Scientist: The target is coenzyme PQQ synthesis protein D (PqqD) from Streptomyces: MAAPHPFGPEAVPRRSMSARMRKFRGKLIVANGPHAVELDEIGTFVFKRVDGQATVQGIAEQLAAEYDVSVQVAAEDIGELLADLAGSGVVEATAP

The starting nanobody, numbered sequentially along its chain, is: QVQLVESGGGLVQAGGSLRLSCTASGRTSSLYVMAWFRQAPGKERDRVSAILLSNGRAWYHDSVKGRFTISRDNAKNTVYLQMNSLKPEDTAVYYCAATKRLYSIGNDRQDYWGQGTQVTVSS

Folding the sequences together gives this model.
């Protein structure tokens, strides 16, 4: 059971202004100061679509289509991923 | 719970091949992704390859693309890593891992790990 977080289906995530990205050994690394997070393929897919415009639901629909999983599973996992990234200071929720 | 058991490691000459297997048991229906990681002495553990169990879509670290192939047999709850054209740099303990999530963050964010199998590639 997931802990509560602000990234429900209607949330609009955006990247923190101080977050930086680079590619290292074929992996995307996103950092905010000393806090660095290494993303896998699906994390990278999601992060690339975090633009302050798309909702979690909208990103989930794209993920579900690309990876052939249900939209509901995608939305739940995206929410948890974004909450983890927010804990590292690399993404934020905006008001819906 | 889920238990993961690896097999197939060993000693092989450079240029040779090995096939690793990882069989999951327990509540395996909760798993979305299985992966192979490796850790060489003095190095961090790195993700080598992963496979989405629903449709077989695979991911590979750049250093193994074209040489390694991950595959699955869902009826046996088993994933395989076919390792061809092995190099001394591939020497490591190889770990099977699995997650109940579609994503992972960092090299250690897996729900389940095997105990590892040694692969040694001699020059």
């Amino acid at each position: 059971m997931a802990a509560p977080h602000p990234f429900g289906p209607e949330a609009v995530p955006r990247r923190s202004m101080s977050a930086r990205m680079r590619k290292f050994r074929g992996k995307l690394i996103v950092a905010n100061g000393p806090h660095a997070v290494e993303l896998d393929e699906i994390g990278t897919f999601v992060f690339k679509r975090v633009d302050g415009q798309a909702t979690v639901q909208g990103i989930a629909e794209q993920l579900a289509a690309e990876y052939d999983v249900s939209v509901q599973v995608a939305a739940e996992d995206i929410g948890e991923l974004l909450a983890d990234l927010a804990g590292s200071g690399v993404v934020e929720a905006t008001a819906p | 719970q889920v238990q993961l058991v690896e097999s197939g490691g060993g000693l092989v000459q450079a240029g040779g091949s090995l096939r690793l297997s990882c069989t999951a048991s327990g509540r395996t229906s909760s798993l979305y992704v299985m992966a192979w990681f490796r850790q060489a002495p003095g190095k961090e553990r790195d993700r080598v390859s992963a496979i989405l169990l629903s449709n077989g879509r695979a991911w590979y670290h750049d250093s193994v693309k074209g040489r390694f192939t991950i595959s699955r047999d869902n009826a046996k709850n088993t994933v395989y890593l076919q390792m061809n054209s092995l190099k001394p740099e591939d020497t490591a303990v190889y770990y099977c891992a699995a997650t109940k999530r579609l994503y992972s963050i960092g090299n250690d964010r897996q729900d389940y790990w095997g105990q590892g199998t040694q692969v040694t590639v001699s020059s």

Colleague: All structures and binding effects here are computed predictions, not laboratory measurements.

Scientist: The first mutant changes the binder's CDR3, with histidine in place of Leu102, asparagine in place of Tyr103 and serine in place of Gly106. How does it fare?

Colleague: It is predicted to be damaging, so the starting design remains the current lead. Leu102 originally rests against the target's Ile42, Val69, Val73 and Asp77, while Tyr103 covers Ile42 and Leu81 and hydrogen-bonds to Asp84. Gly106 pairs backbones with the target's Glu38. The mutant cannot be placed reliably. More polar side chains may suit this hydrophobic patch poorly, but no single mutation can be blamed.

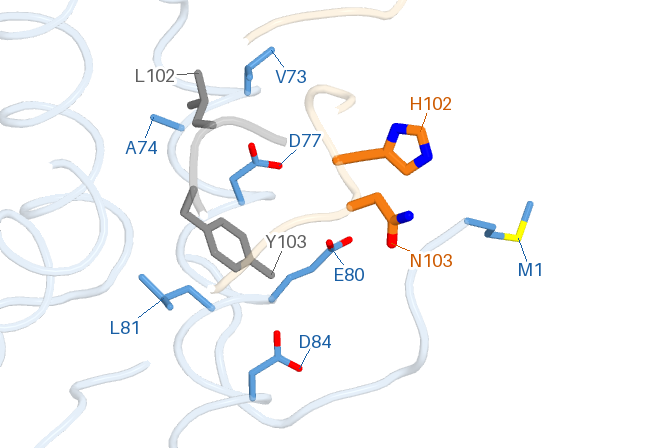
His102 and Asn103 are overlaid on the earlier pose near the target's Val73, Asp77, Leu81 and Asp84, with old side chains gray, new ones orange and target residues blue. In every panel, a dashed line is a polar contact in that particular model; the discussion ignores those that don't recur across predictions.

Scientist: What about leucine in place of Ser54 and glycine in place of Asn55 in CDR2, plus alanine in place of Arg101 in CDR3?

Colleague: That combination is also predicted to be damaging. In the current lead, Ser54 grazes the target's Tyr67, Asp68 and Val69, Asn55 hydrogen-bonds to the Tyr67 backbone, and Arg101 forms a salt bridge with the target's Glu80. Glycine and alanine cannot supply those side-chain bonds, though the mutant's position is too uncertain to show which change matters.

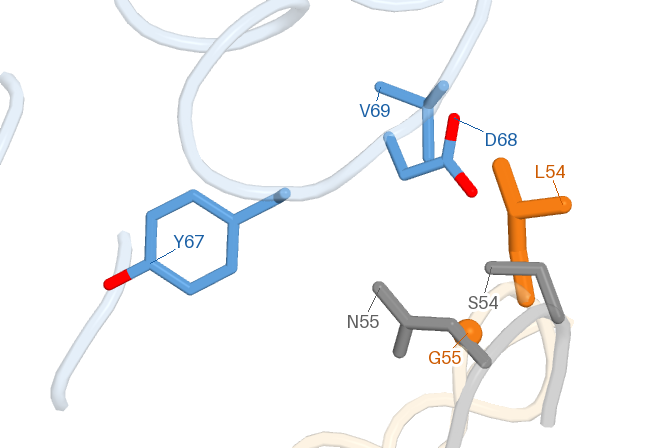
Leu54 and Gly55 are overlaid on the earlier pose beside the target's Tyr67, Asp68 and Val69.

Scientist: And threonine in place of Ser104, in CDR3?

Colleague: It is predicted to be tolerated, with no real change, and is not kept. Serine hydrogen-bonds to the target's Asp40 through both backbone and side chain. Threonine retains the hydroxyl and bonds the same way.

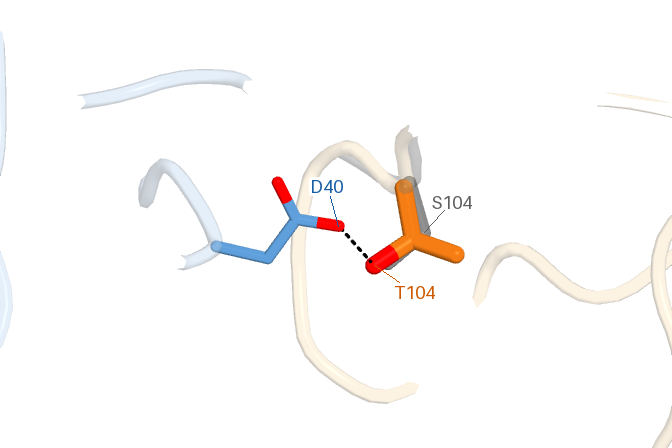
Threonine replaces Ser104 beside the target's Asp40.

Scientist: Suppose the hydroxyl goes, with leucine in place of Ser104?

Colleague: The prediction is again neutral, and the current lead stands. Leucine loses the side-chain hydrogen bond, but lies against the target's Asp40 and bonds to it through the backbone. That suggests the main chain matters more here than the hydroxyl.

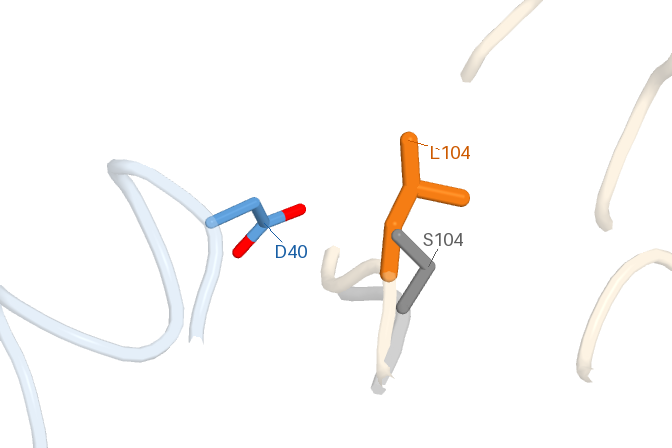
Leucine replaces Ser104 next to the target's Asp40.

Scientist: Next door, what does leucine in place of Ile105 do?

Colleague: It is predicted to be advantageous, and this mutant becomes the current lead. Both side chains sit against the target's Val37, Leu81 and Asp84, while the binder's Arg57 loses its close fit with the target's Glu66. The contacts don't explain the gain. Leucine branches farther from the backbone and may fit this largely hydrophobic spot more comfortably.

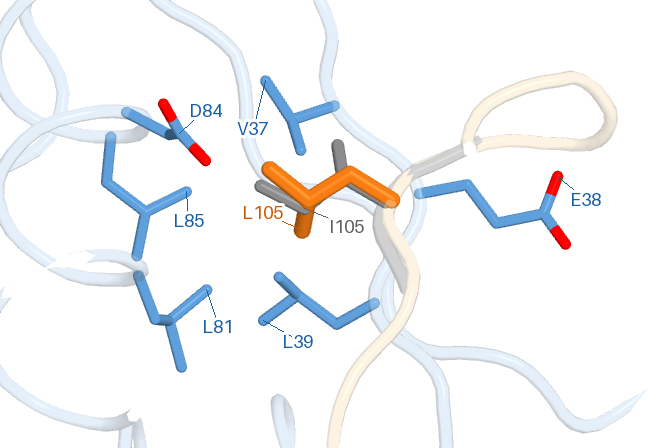
Leucine replaces Ile105 among the target's Val37, Leu39, Leu81, Asp84 and Leu85.

Scientist: Now take arginine in place of Tyr32 in CDR1, serine in place of Asn55 and alanine in place of Ser104.

Colleague: Together they are predicted to be advantageous, and all three join Leu105 in the current lead. Locally, contact diminishes: Arg32 only brushes the target's Val73, where tyrosine sat snugly, and Ser55 gives up asparagine's bond to the target's Tyr67. Ala104 keeps its backbone bond to the target's Asp40. Elsewhere, the binder's Arg57 and Tyr103 gain hydrogen bonds to the target's backbone at Glu66 and Leu81, while the binder's Ser54 and Arg109 lose bonds to Tyr67 and Asp84. The interface may settle differently, but no one mutation earns the credit.

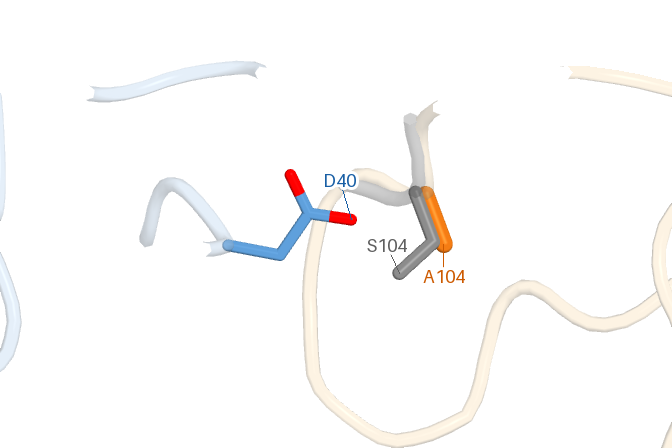
Alanine replaces Ser104 beside the target's Asp40.

Scientist: How about glycine in place of Ser55, arginine in place of Leu105 and lysine in place of Gly106?

Colleague: The set is predicted to be severely damaging and is dropped. Arg105 still reaches the target's Val37 but loses Leu81 and Asp84. Lys106 gives up the backbone pairing with the target's Glu38, and Gly55, like serine, makes little contact. The binder's Arg47, Trp59 and Leu102 lose contacts too. Long, charged side chains may unseat CDR3 despite the acidic surroundings, though their effects cannot be separated.

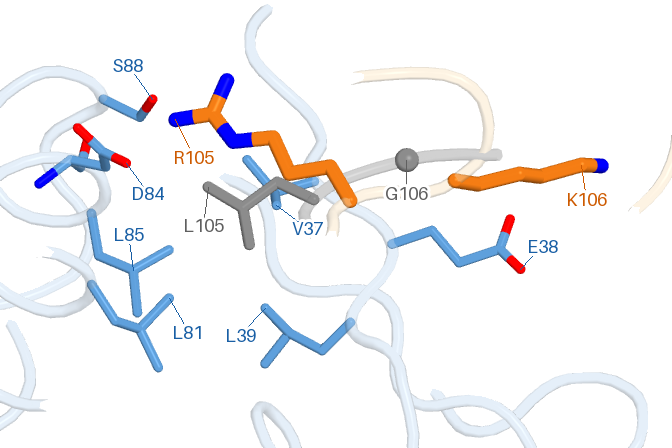
Arg105 and Lys106 replace leucine and glycine near the target's Val37, Glu38, Leu81 and Asp84.

Scientist: Farther along CDR3, what happens with glutamate in place of Gln110?

Colleague: Damaging, according to the prediction, so glutamine stays. Neither residue makes lasting contact with the target. The binder's Arg47 switches its salt bridge from the target's Glu41 to Asp40, and the binder's Arg32 gains contacts with Val73 and Asp77. Those shifts don't explain the decline, but extra negative charge may be unwelcome near such an acidic surface.

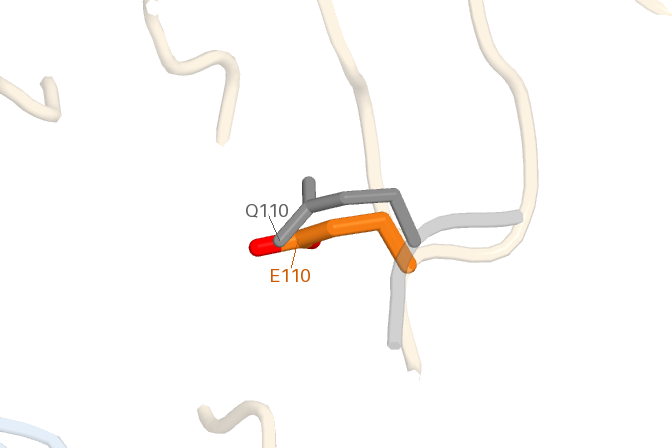
Glutamate replaces Gln110, with no target residue close enough to be drawn.

Scientist: In CDR2, what about lysine in place of Arg57?

Colleague: Lysine is predicted to be tolerated, with no gain, so arginine stays. Arginine forms a salt bridge with the target's Glu66, hydrogen-bonds to its backbone and leans on Tyr67. Lysine retains only the Tyr67 contact, which suggests the Glu66 bonds are dispensable.

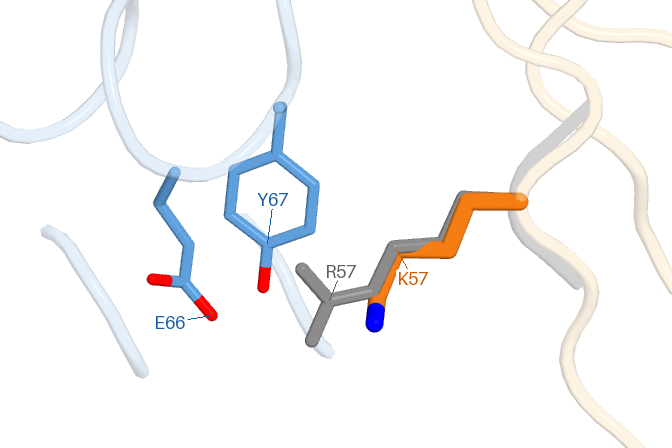
Lysine replaces Arg57 near the target's Glu66 and Tyr67.

Scientist: And proline in place of Leu52, in the same loop?

Colleague: The model predicts a highly damaging effect, and leucine is retained. Leu52 lies against the target's Tyr67, whereas proline has no consistent partner. The binder's Trp59 also loses the target's Ile42 and Tyr67, and the framework's Arg47 loses the target's Glu41. Proline is shorter and constrains the backbone, so it probably both removes a hydrophobic contact and distorts the loop.

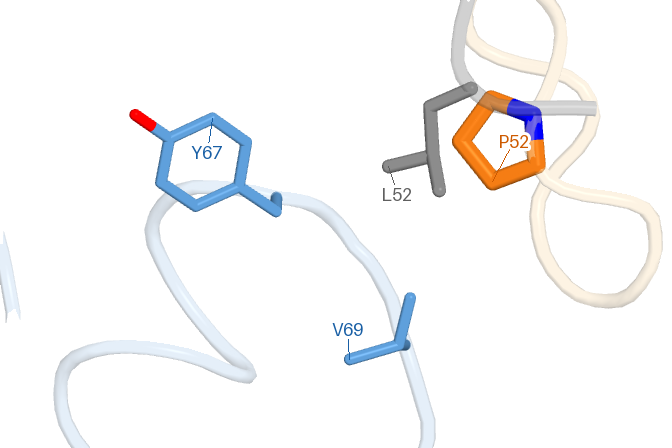
Proline replaces Leu52 near the target's Tyr67 and Val69.

Scientist: Back in CDR3, what does asparagine in place of Gly106 do?

Colleague: This mutation is predicted to be advantageous and enters the current lead. Asparagine preserves glycine's backbone pairing with the target's Glu38 and adds a side-chain hydrogen bond to that residue's backbone. A short amide seems well suited to the exposed edge of this strand.

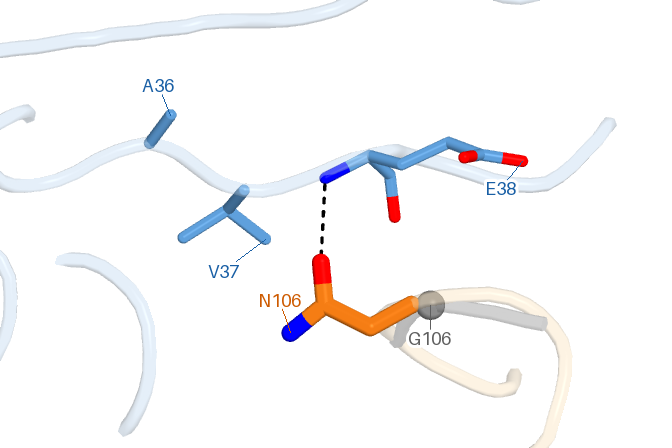
Asparagine replaces Gly106 alongside the target's Ala36, Val37 and Glu38.

Scientist: What if leucine in place of Ser54 comes by itself?

Colleague: Alone, it is predicted to be strongly damaging and is discarded. Serine skims the target's Tyr67, Asp68 and Val69, but leucine finds no stable contact. The binder's Arg32 and Ser55 gain interactions, while its Arg47 loses the target's Glu41 and its Leu102 loses the target's Ile42. A bulky group here may shift the whole binder, which could also have contributed to the earlier triple mutant's decline.

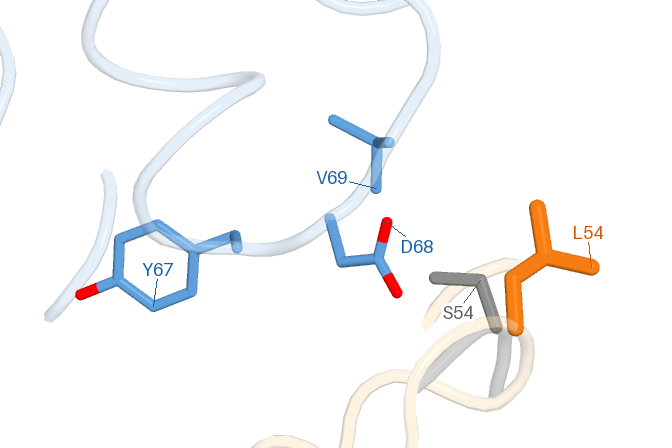
Leucine replaces Ser54 near the target's Tyr67, Asp68 and Val69.

Scientist: Consider asparagine in place of Ser55, tryptophan in place of Arg57 and lysine in place of Leu105.

Colleague: That mutant is predicted to be very damaging, and the current lead holds. No dependable arrangement emerges, so the new contacts are unknown. It replaces Ser55's light touch on the target's Tyr67 and Asp68, Arg57's bonds to Glu66, and Leu105's fit against Val37 and Leu81. Both mutants with a positive charge at 105 fare badly, which is suggestive, but each carries other mutations.

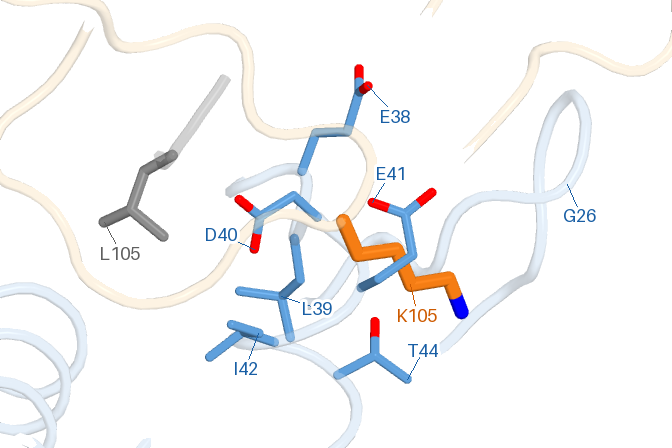
Lys105 is overlaid on the earlier pose near the target's Glu38, Leu39, Asp40 and Ile42.

Scientist: With Asn106 now present, how does lysine in place of Arg57 fare?

Colleague: Once more it is predicted to be tolerated, making no appreciable difference, and is not adopted. As before, the bonds to the target's Glu66 disappear and the contact with Tyr67 survives.

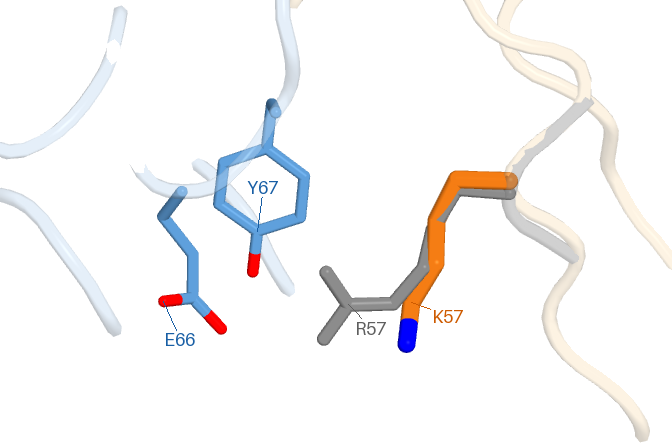
Lysine stands in for Arg57 beside the target's Glu66 and Tyr67.

Scientist: What about leucine in place of Arg101?

Colleague: The predicted effect is damaging, so arginine remains. In the current lead, Arg101 forms a salt bridge with the target's Asp84. Leucine instead rests on the target's Asp77, which the binder's Tyr103 stops touching. New contacts from the binder's Leu52, Ser55 and Tyr103 apparently don't compensate. This acidic helix face probably prefers a positive charge, consistent with the earlier mutant containing Ala101.

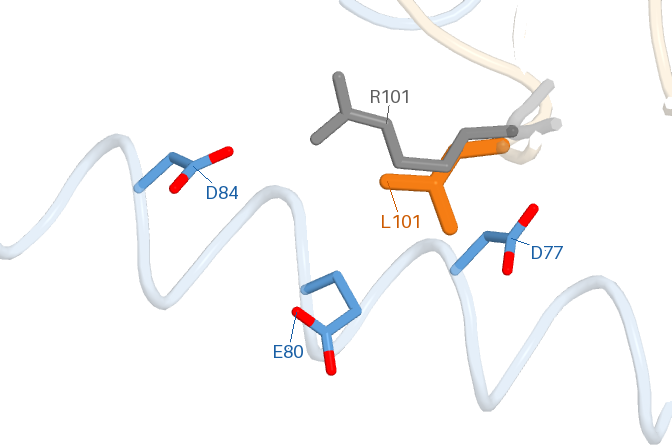
Leucine replaces Arg101 near the target's Asp77, Glu80 and Asp84.

Scientist: And serine in place of Ala104, restoring the original residue?

Colleague: It is predicted to be neutral, and alanine stays. Either residue bonds to the target's Asp40 through its backbone alone. This hints that Ala104 did little to drive the earlier combined gain.

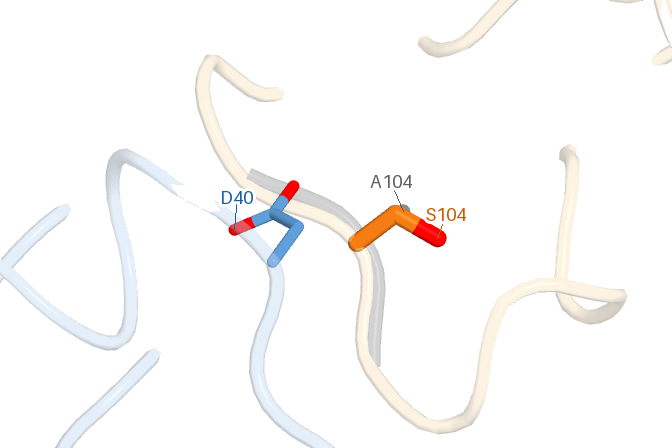
Serine replaces Ala104 next to the target's Asp40.

Scientist: Which design comes out best overall?

Colleague: The one carrying Arg32, Ser55, Ala104, Leu105 and Asn106. It is predicted to bind far better than the start, with a confidently modelled interface. Its sequence is: QVQLVESGGGLVQAGGSLRLSCTASGRTSSLRVMAWFRQAPGKERDRVSAILLSSGRAWYHDSVKGRFTISRDNAKNTVYLQMNSLKPEDTAVYYCAATKRLYALNNDRQDYWGQGTQVTVSS

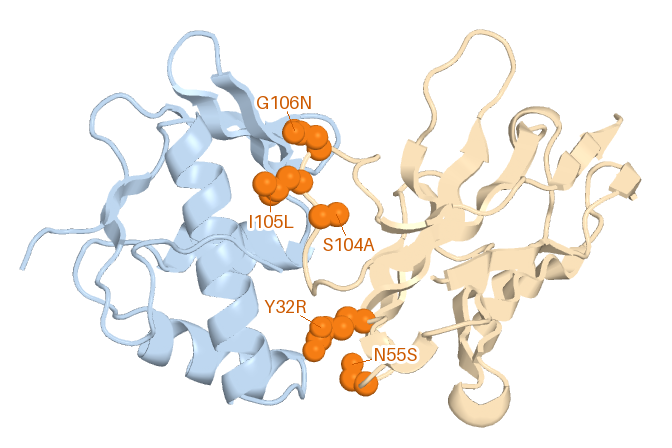
The final complex shows the target in pale blue and the binder in pale orange, with side chains that differ from the start as orange spheres.

Scientist: So what does this target want from a binder?

Colleague: The predictions favor a CDR3 that covers hydrophobic patches and bonds to the polar groups around them. The binder's Leu102 and Tyr103 span the target's Ile42, Val73, Asp77 and Leu81, though neither is changed alone. Leucine suits position 105, against the target's Val37 and Leu81. Asparagine at 106 engages the target's Glu38 backbone, and arginine at 101 pairs with its Asp84. Position 104 accepts varied side chains while its backbone holds the target's Asp40.

Around the target's Tyr67, the predictions favor the binder's Leu52 and Trp59, a small residue at 54, and arginine or lysine at 57. They disfavor proline at 52, leucine at 54 or 101, and glutamate at 110. Less certainly, since the evidence comes from combined mutations, they argue against smaller polar residues at 102 and 103 and long, positively charged ones at 105 and 106.